Designing a nanobody against a Bacteroidota nucleotidyl transferase domain

An exposed site that mixes greasy and charged side chains poses a problem of balance: a binder must bury nonpolar surface while finding partners for the polar groups it strips of water. Here that surface belongs to a polymerase nucleotidyl transferase domain-containing protein from Bacteroidota, and the binder is a 124-residue nanobody.

The target sequence: MMKLIEDKLNDIIVLCKVHQVKSIALFGSTAKDTMHENSDIDFLVQFSDKIEVLDYADNYFSLLEKLEKLMGKKIDLVSRKSLKNPVLIEEIDRSKVDLYAA

The starting nanobody: QVQLVESGGGLVQPGGSLRLSCVASGFFFSFDELLYMGWFRQAPGKEREGLSLIKAHDDGKTSYSDSVKGRFTISRDNAKNTVYLQMNSLKPEDTAVYYCVALLEGPEFDQLYWGQGTQVTVSS

All structures, and all judgments of how a mutation affects binding, are computed rather than measured. Each trial mutates the best design so far, called the template. Numbering runs sequentially along each chain, not by an antibody scheme, and mutations are always in the binder.

Trial 1. With Y36R+L53V+D110S, predicted affinity goes down. The mutations put a charge in place of a CDR1 ring, shorten a CDR2 leucine and remove a CDR3 acid. Neither this variant nor the starting design has a reliable position on the target, so contacts cannot explain the drop.

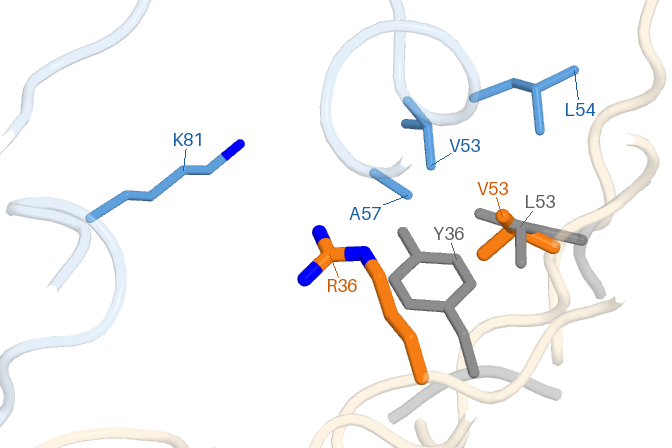
L53V and Y36R are shown with target V53, L54, A57 and K81, with old side chains gray, new ones orange and target residues blue. Each close-up shows one of several predicted models, with close polar atoms joined by dashes; some don't hold up in repeat predictions, and the text doesn't count them.

Trial 2. Introducing D110E+L112E is expected to lower binding. One CDR3 acid grows longer, and another replaces a leucine. Losing nonpolar surface may hurt, but there is still no trustworthy complex to inspect. The starting design remains the template.

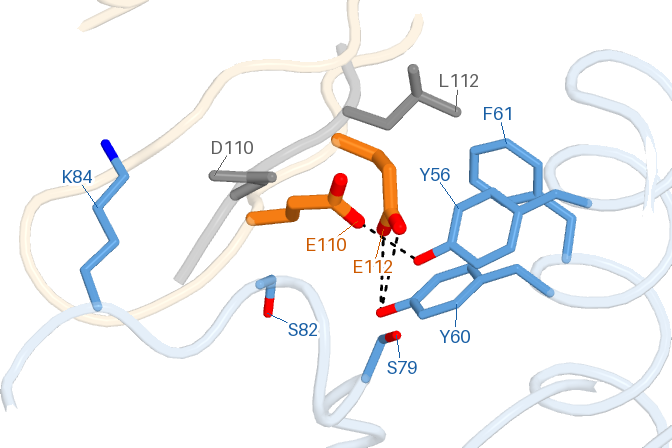
D110E and L112E are shown with target Y56, Y60, F61, S79, S82 and K84.

Trial 3. For L103F, the computed call is improved binding. A well-defined complex now appears, with the new CDR3 ring lying against Y56 and A57 on a target helix. Phenylalanine offers a broader, flatter face than leucine, which plausibly suits a tyrosine beside a small alanine. This variant becomes the template.

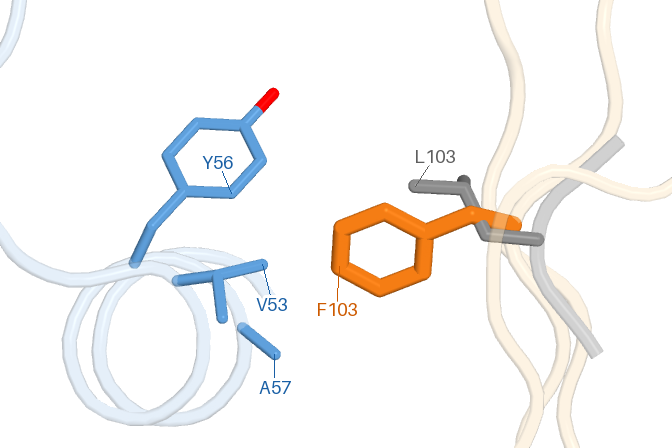
L103F is shown with target V53, Y56 and A57.

Trial 4. The L53W+E108Q+F109D variant is predicted to associate far less readily than the template. In the template, L53 of CDR2 rests on target V53 and L54. In CDR3, E108 lies against target L88 and shares a backbone hydrogen bond with target K84, while binder F109 covers target V78, S82 and L83. The variant cannot be placed reliably. Crowding by tryptophan and the exchange of a contact ring for a carboxylate are both reasonable suspects.

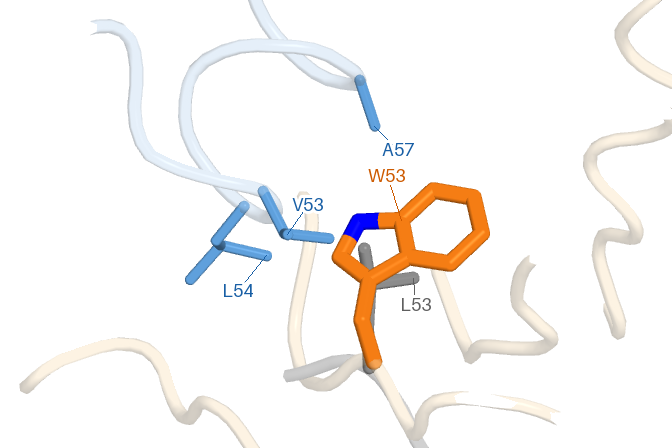
L53W is shown with target V53, L54 and A57.

Trial 5. In the D110H+Y113I variant, the modelled interaction is weakened. Binder D110 forms a salt bridge with target K84 and sits against target S82, their backbones hydrogen bonded. In the variant the nanobody shifts, the histidine only grazes target Y60, K74 and D76, and binder F109 leaves target L83. Losing the salt bridge may matter. Position 113, also in CDR3, makes no lasting contact either way, but could affect the loop's shape.

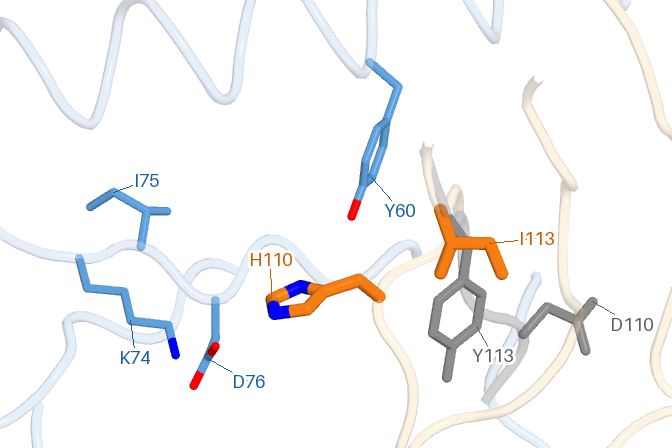
D110H and Y113I are shown with target Y60, K74, I75 and D76, the old binder laid onto the new pose.

Trial 6. Against the template, D110P loses on predicted affinity, and no clear binding mode remains. Proline has neither a charge for target K84 nor an amide hydrogen, and its ring restricts the backbone, so it may also disturb the pairing with target S82.

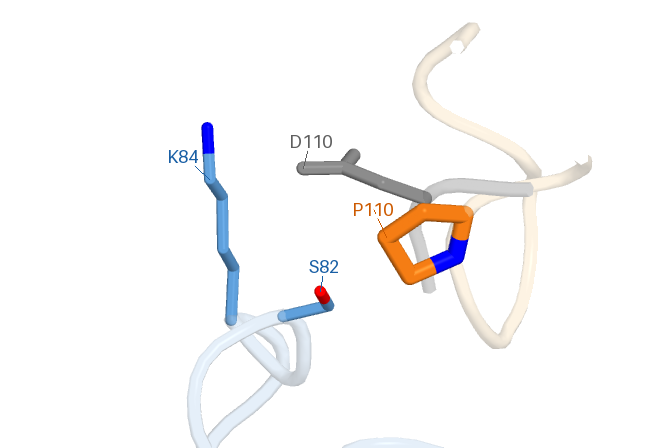
D110P is shown with target S82 and K84.

Trial 7. With L53Y, predicted affinity falls sharply. This mutation alone is enough to leave the complex undefined. Leucine meets target V53 and L54 as one aliphatic side chain among others, and I infer that a longer, rigid ring with a polar tip fits there poorly.

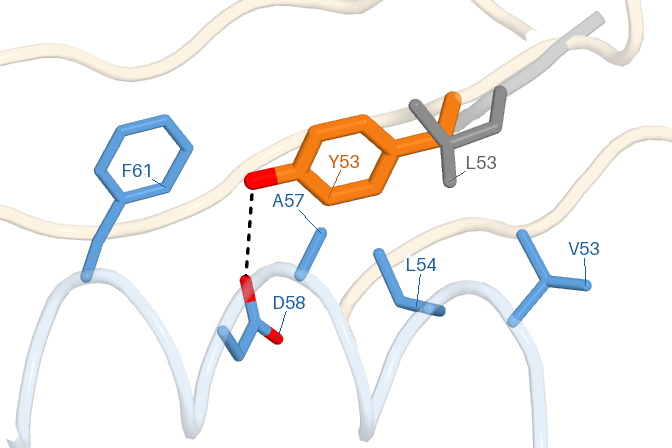
L53Y is shown with target V53, L54, A57, D58 and F61.

Trial 8. Introducing L53D+V101F is expected to lower binding greatly, and the model again finds no dependable arrangement. Aspartate would bring a charge to the greasy target pair V53 and L54. Binder V101, at the base of CDR3, only brushes target F61, and a ring there might crowd its neighbours. The two effects cannot be separated.

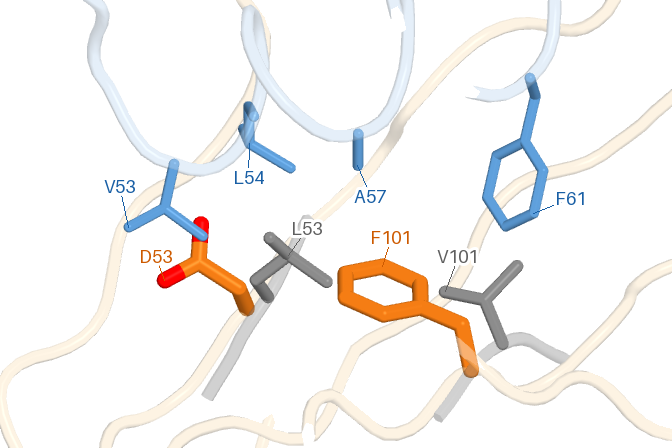
L53D and V101F are shown with target V53, L54, A57 and F61.

Trial 9. For F28N+E105I+E108I, the computed call is stronger binding. In CDR3, position 105 gives up a salt bridge with target K84 and leans on target Y56 instead. Position 108 keeps its contact with target L88 but loses the backbone bond to K84. Position 28, in CDR1, has no steady contact before or after. Elsewhere, binder F103 gains target V53, binder F109 trades target L83 for the strand residues D76 and L77, and framework F40 leaves target A57 and F61. A more hydrophobic CDR3 seems to seat better, though no single mutation can claim the credit. All three enter the template.

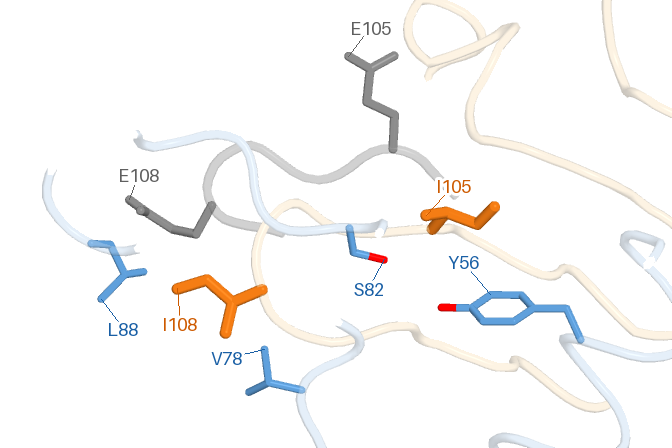
E108I and E105I are shown with target Y56, V78, S82 and L88, the old binder laid onto the new pose.

Trial 10. The L53F+F109K variant is predicted to associate much less readily, with no settled position on the target. A ring again replaces the leucine facing target V53 and L54, and lysine replaces the ring spread over target D76, L77 and V78. Any attraction between lysine and D76 apparently fails to make up for the disturbed packing.

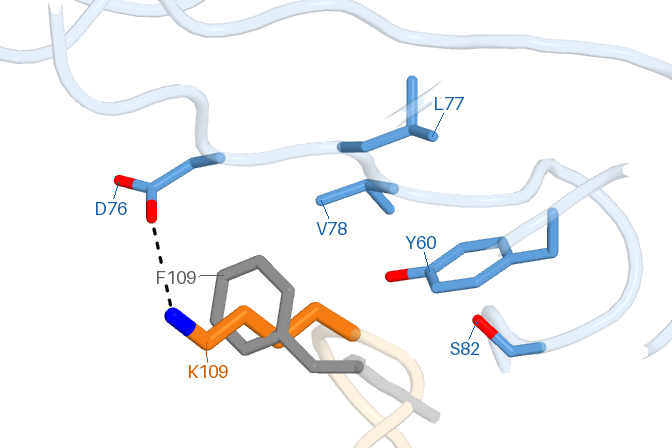
F109K is shown with target Y60, D76, L77, V78 and S82.

Trial 11. In the L34R+P107E variant, the modelled interaction is roughly preserved. CDR1 position 34 has no lasting target contact, and CDR3 position 107 only skims target S82, L83 and K84 with either side chain. The new charges can probably stay in water. The template is unchanged.

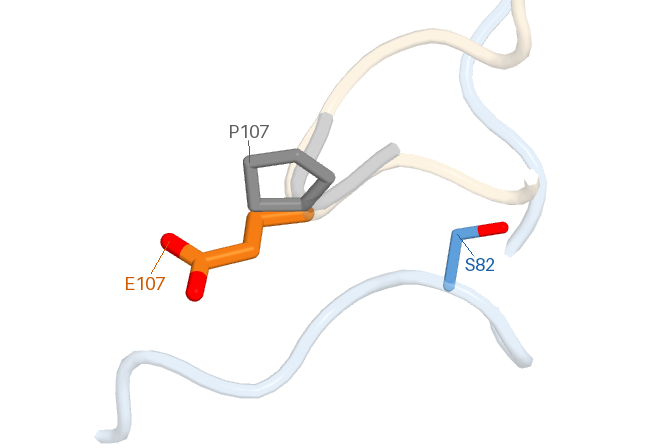
P107E is shown with target S82.

Trial 12. Against the template, L53R+G106N loses heavily on predicted affinity, and its placement becomes uncertain. Arginine is long and charged, an unlikely partner for target V53 and L54. G106 in CDR3 makes only glancing contact with target S82, but its flexibility may matter to the loop, so either mutation could contribute.

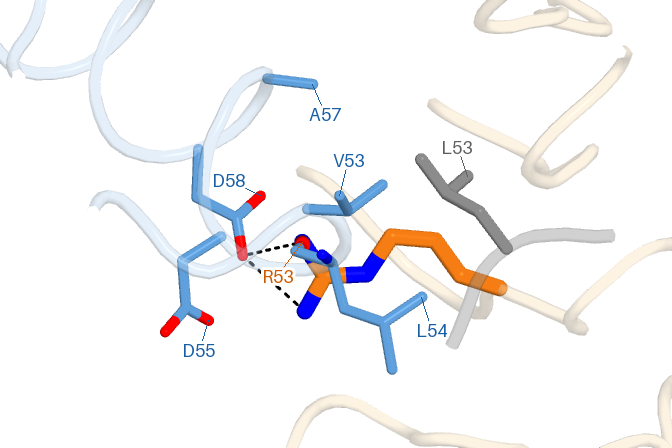
L53R is shown with target V53, L54, D55, A57 and D58.

Trial 13. With Y36W+D110R+Q111Y, predicted affinity drops steeply. In the current template, D110 hydrogen bonds to target Y56 and S82, makes a backbone hydrogen bond with target Y60, and nestles among target Y56, Y60 and F61. Arginine keeps none of this, and binder position 111 loses its faint touch on F61. Binder F103 also leaves target V53, and binder F109 leaves target D76 and L77. Since either ring at CDR1 position 36 contacts target V53, the CDR3 mutations look the likelier cause.

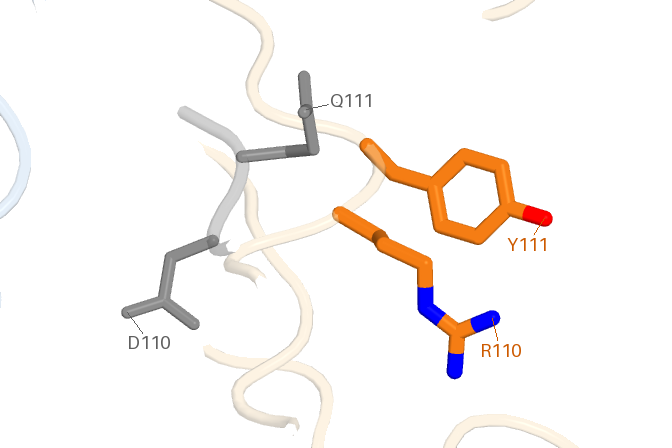
D110R and Q111Y are shown with the old binder laid onto the new pose and no target residue near enough to draw.

Trial 14. Introducing I108Y+D110M is expected to lower binding substantially. Tyrosine still reaches target L88. Methionine stays against target Y56 and Y60 and keeps the backbone bond, but loses F61 and the hydrogen bonds to Y56 and S82. Binder R48 and W114 pick up target F61, while binder F103 loses target V53 and F61, and binder I105 loses target Y56. Nonpolar bulk at 110 may be a poor substitute for hydrogen bonding, although the larger residue at 108 could also displace the loop.

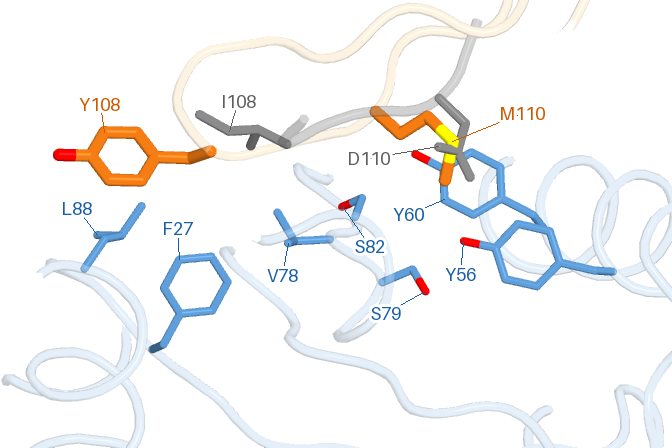
D110M and I108Y are shown with target F27, Y56, Y60, V78, S79, S82 and L88.

Trial 15. For Y36W+D110H, the computed call is improved binding, and both mutations are carried forward. Tryptophan maintains the contact with target V53. Histidine gives up the bonds to target S82 and Y60, but still hydrogen bonds to target Y56 and lies among Y56, Y60 and F61. A compact polar ring plausibly suits that aromatic cluster, though the gain may belong to either mutation. D110H also features in the weakened variant of trial 5, with a different companion and a template in which D110 pairs with target K84, so context appears to matter.

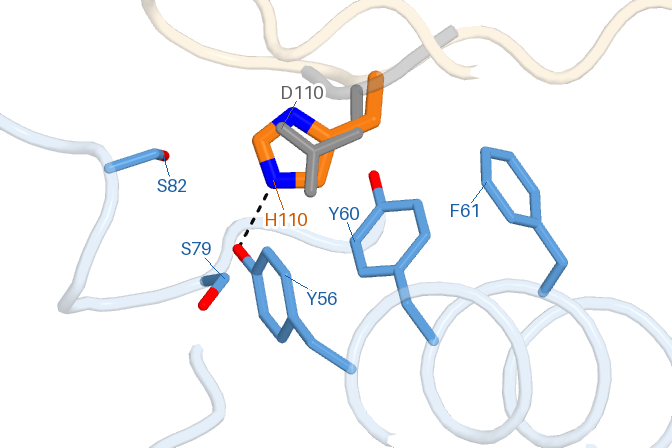
D110H is shown with target Y56, Y60, F61, S79 and S82.

Trial 16. The E33P variant is predicted to associate about as readily as the template. Neither residue at this CDR1 position holds a contact with the target, and the loop seems to tolerate proline. The mutation is not kept.

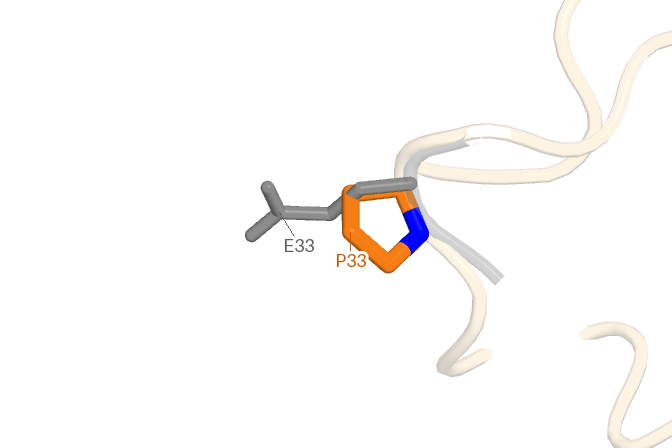
E33P is shown with no target residue near enough to draw.

The best design comes from trial 15. It carries F28N+Y36W+L103F+E105I+E108I+D110H and is predicted to bind far better than the start, through a confidently modelled interface.

Its sequence: QVQLVESGGGLVQPGGSLRLSCVASGFNFSFDELLWMGWFRQAPGKEREGLSLIKAHDDGKTSYSDSVKGRFTISRDNAKNTVYLQMNSLKPEDTAVYYCVAFLIGPIFHQLYWGQGTQVTVSS

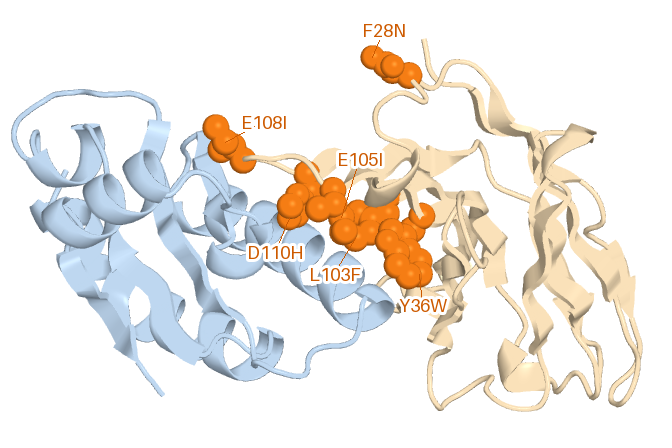
The final complex is shown with the target pale blue, the binder pale orange and side chains that differ from the start as orange spheres.

The predictions favor a binder that covers this target's nonpolar helical surface with well-fitted hydrophobic side chains. Phenylalanine at binder position 103, the only gain traced to a single mutation, spans target V53, Y56, A57 and F61. An aromatic residue at 36 meets target V53, and leucine at 112 meets target F61. Leucine is preferred at 53, against target V53 and L54: every variant replacing it fares worse, though only tyrosine is tested alone.

Further along CDR3, the models favor isoleucine at 108 against target L88, phenylalanine at 109 on the target strand from D76 to V78, and a compact hydrogen-bonding residue at 110, histidine or aspartate, beside target Y56. The framework supplies the salt bridges, binder E47 with target K66 and binder R48 with target E65, while its F40 rests on target D58. The predictions argue against rings or charges at 53, charges at 109 and proline at 110, and less directly against long side chains at 110. Binder positions 33, 34 and 107 appear to accept the changes tried, with little gained or lost.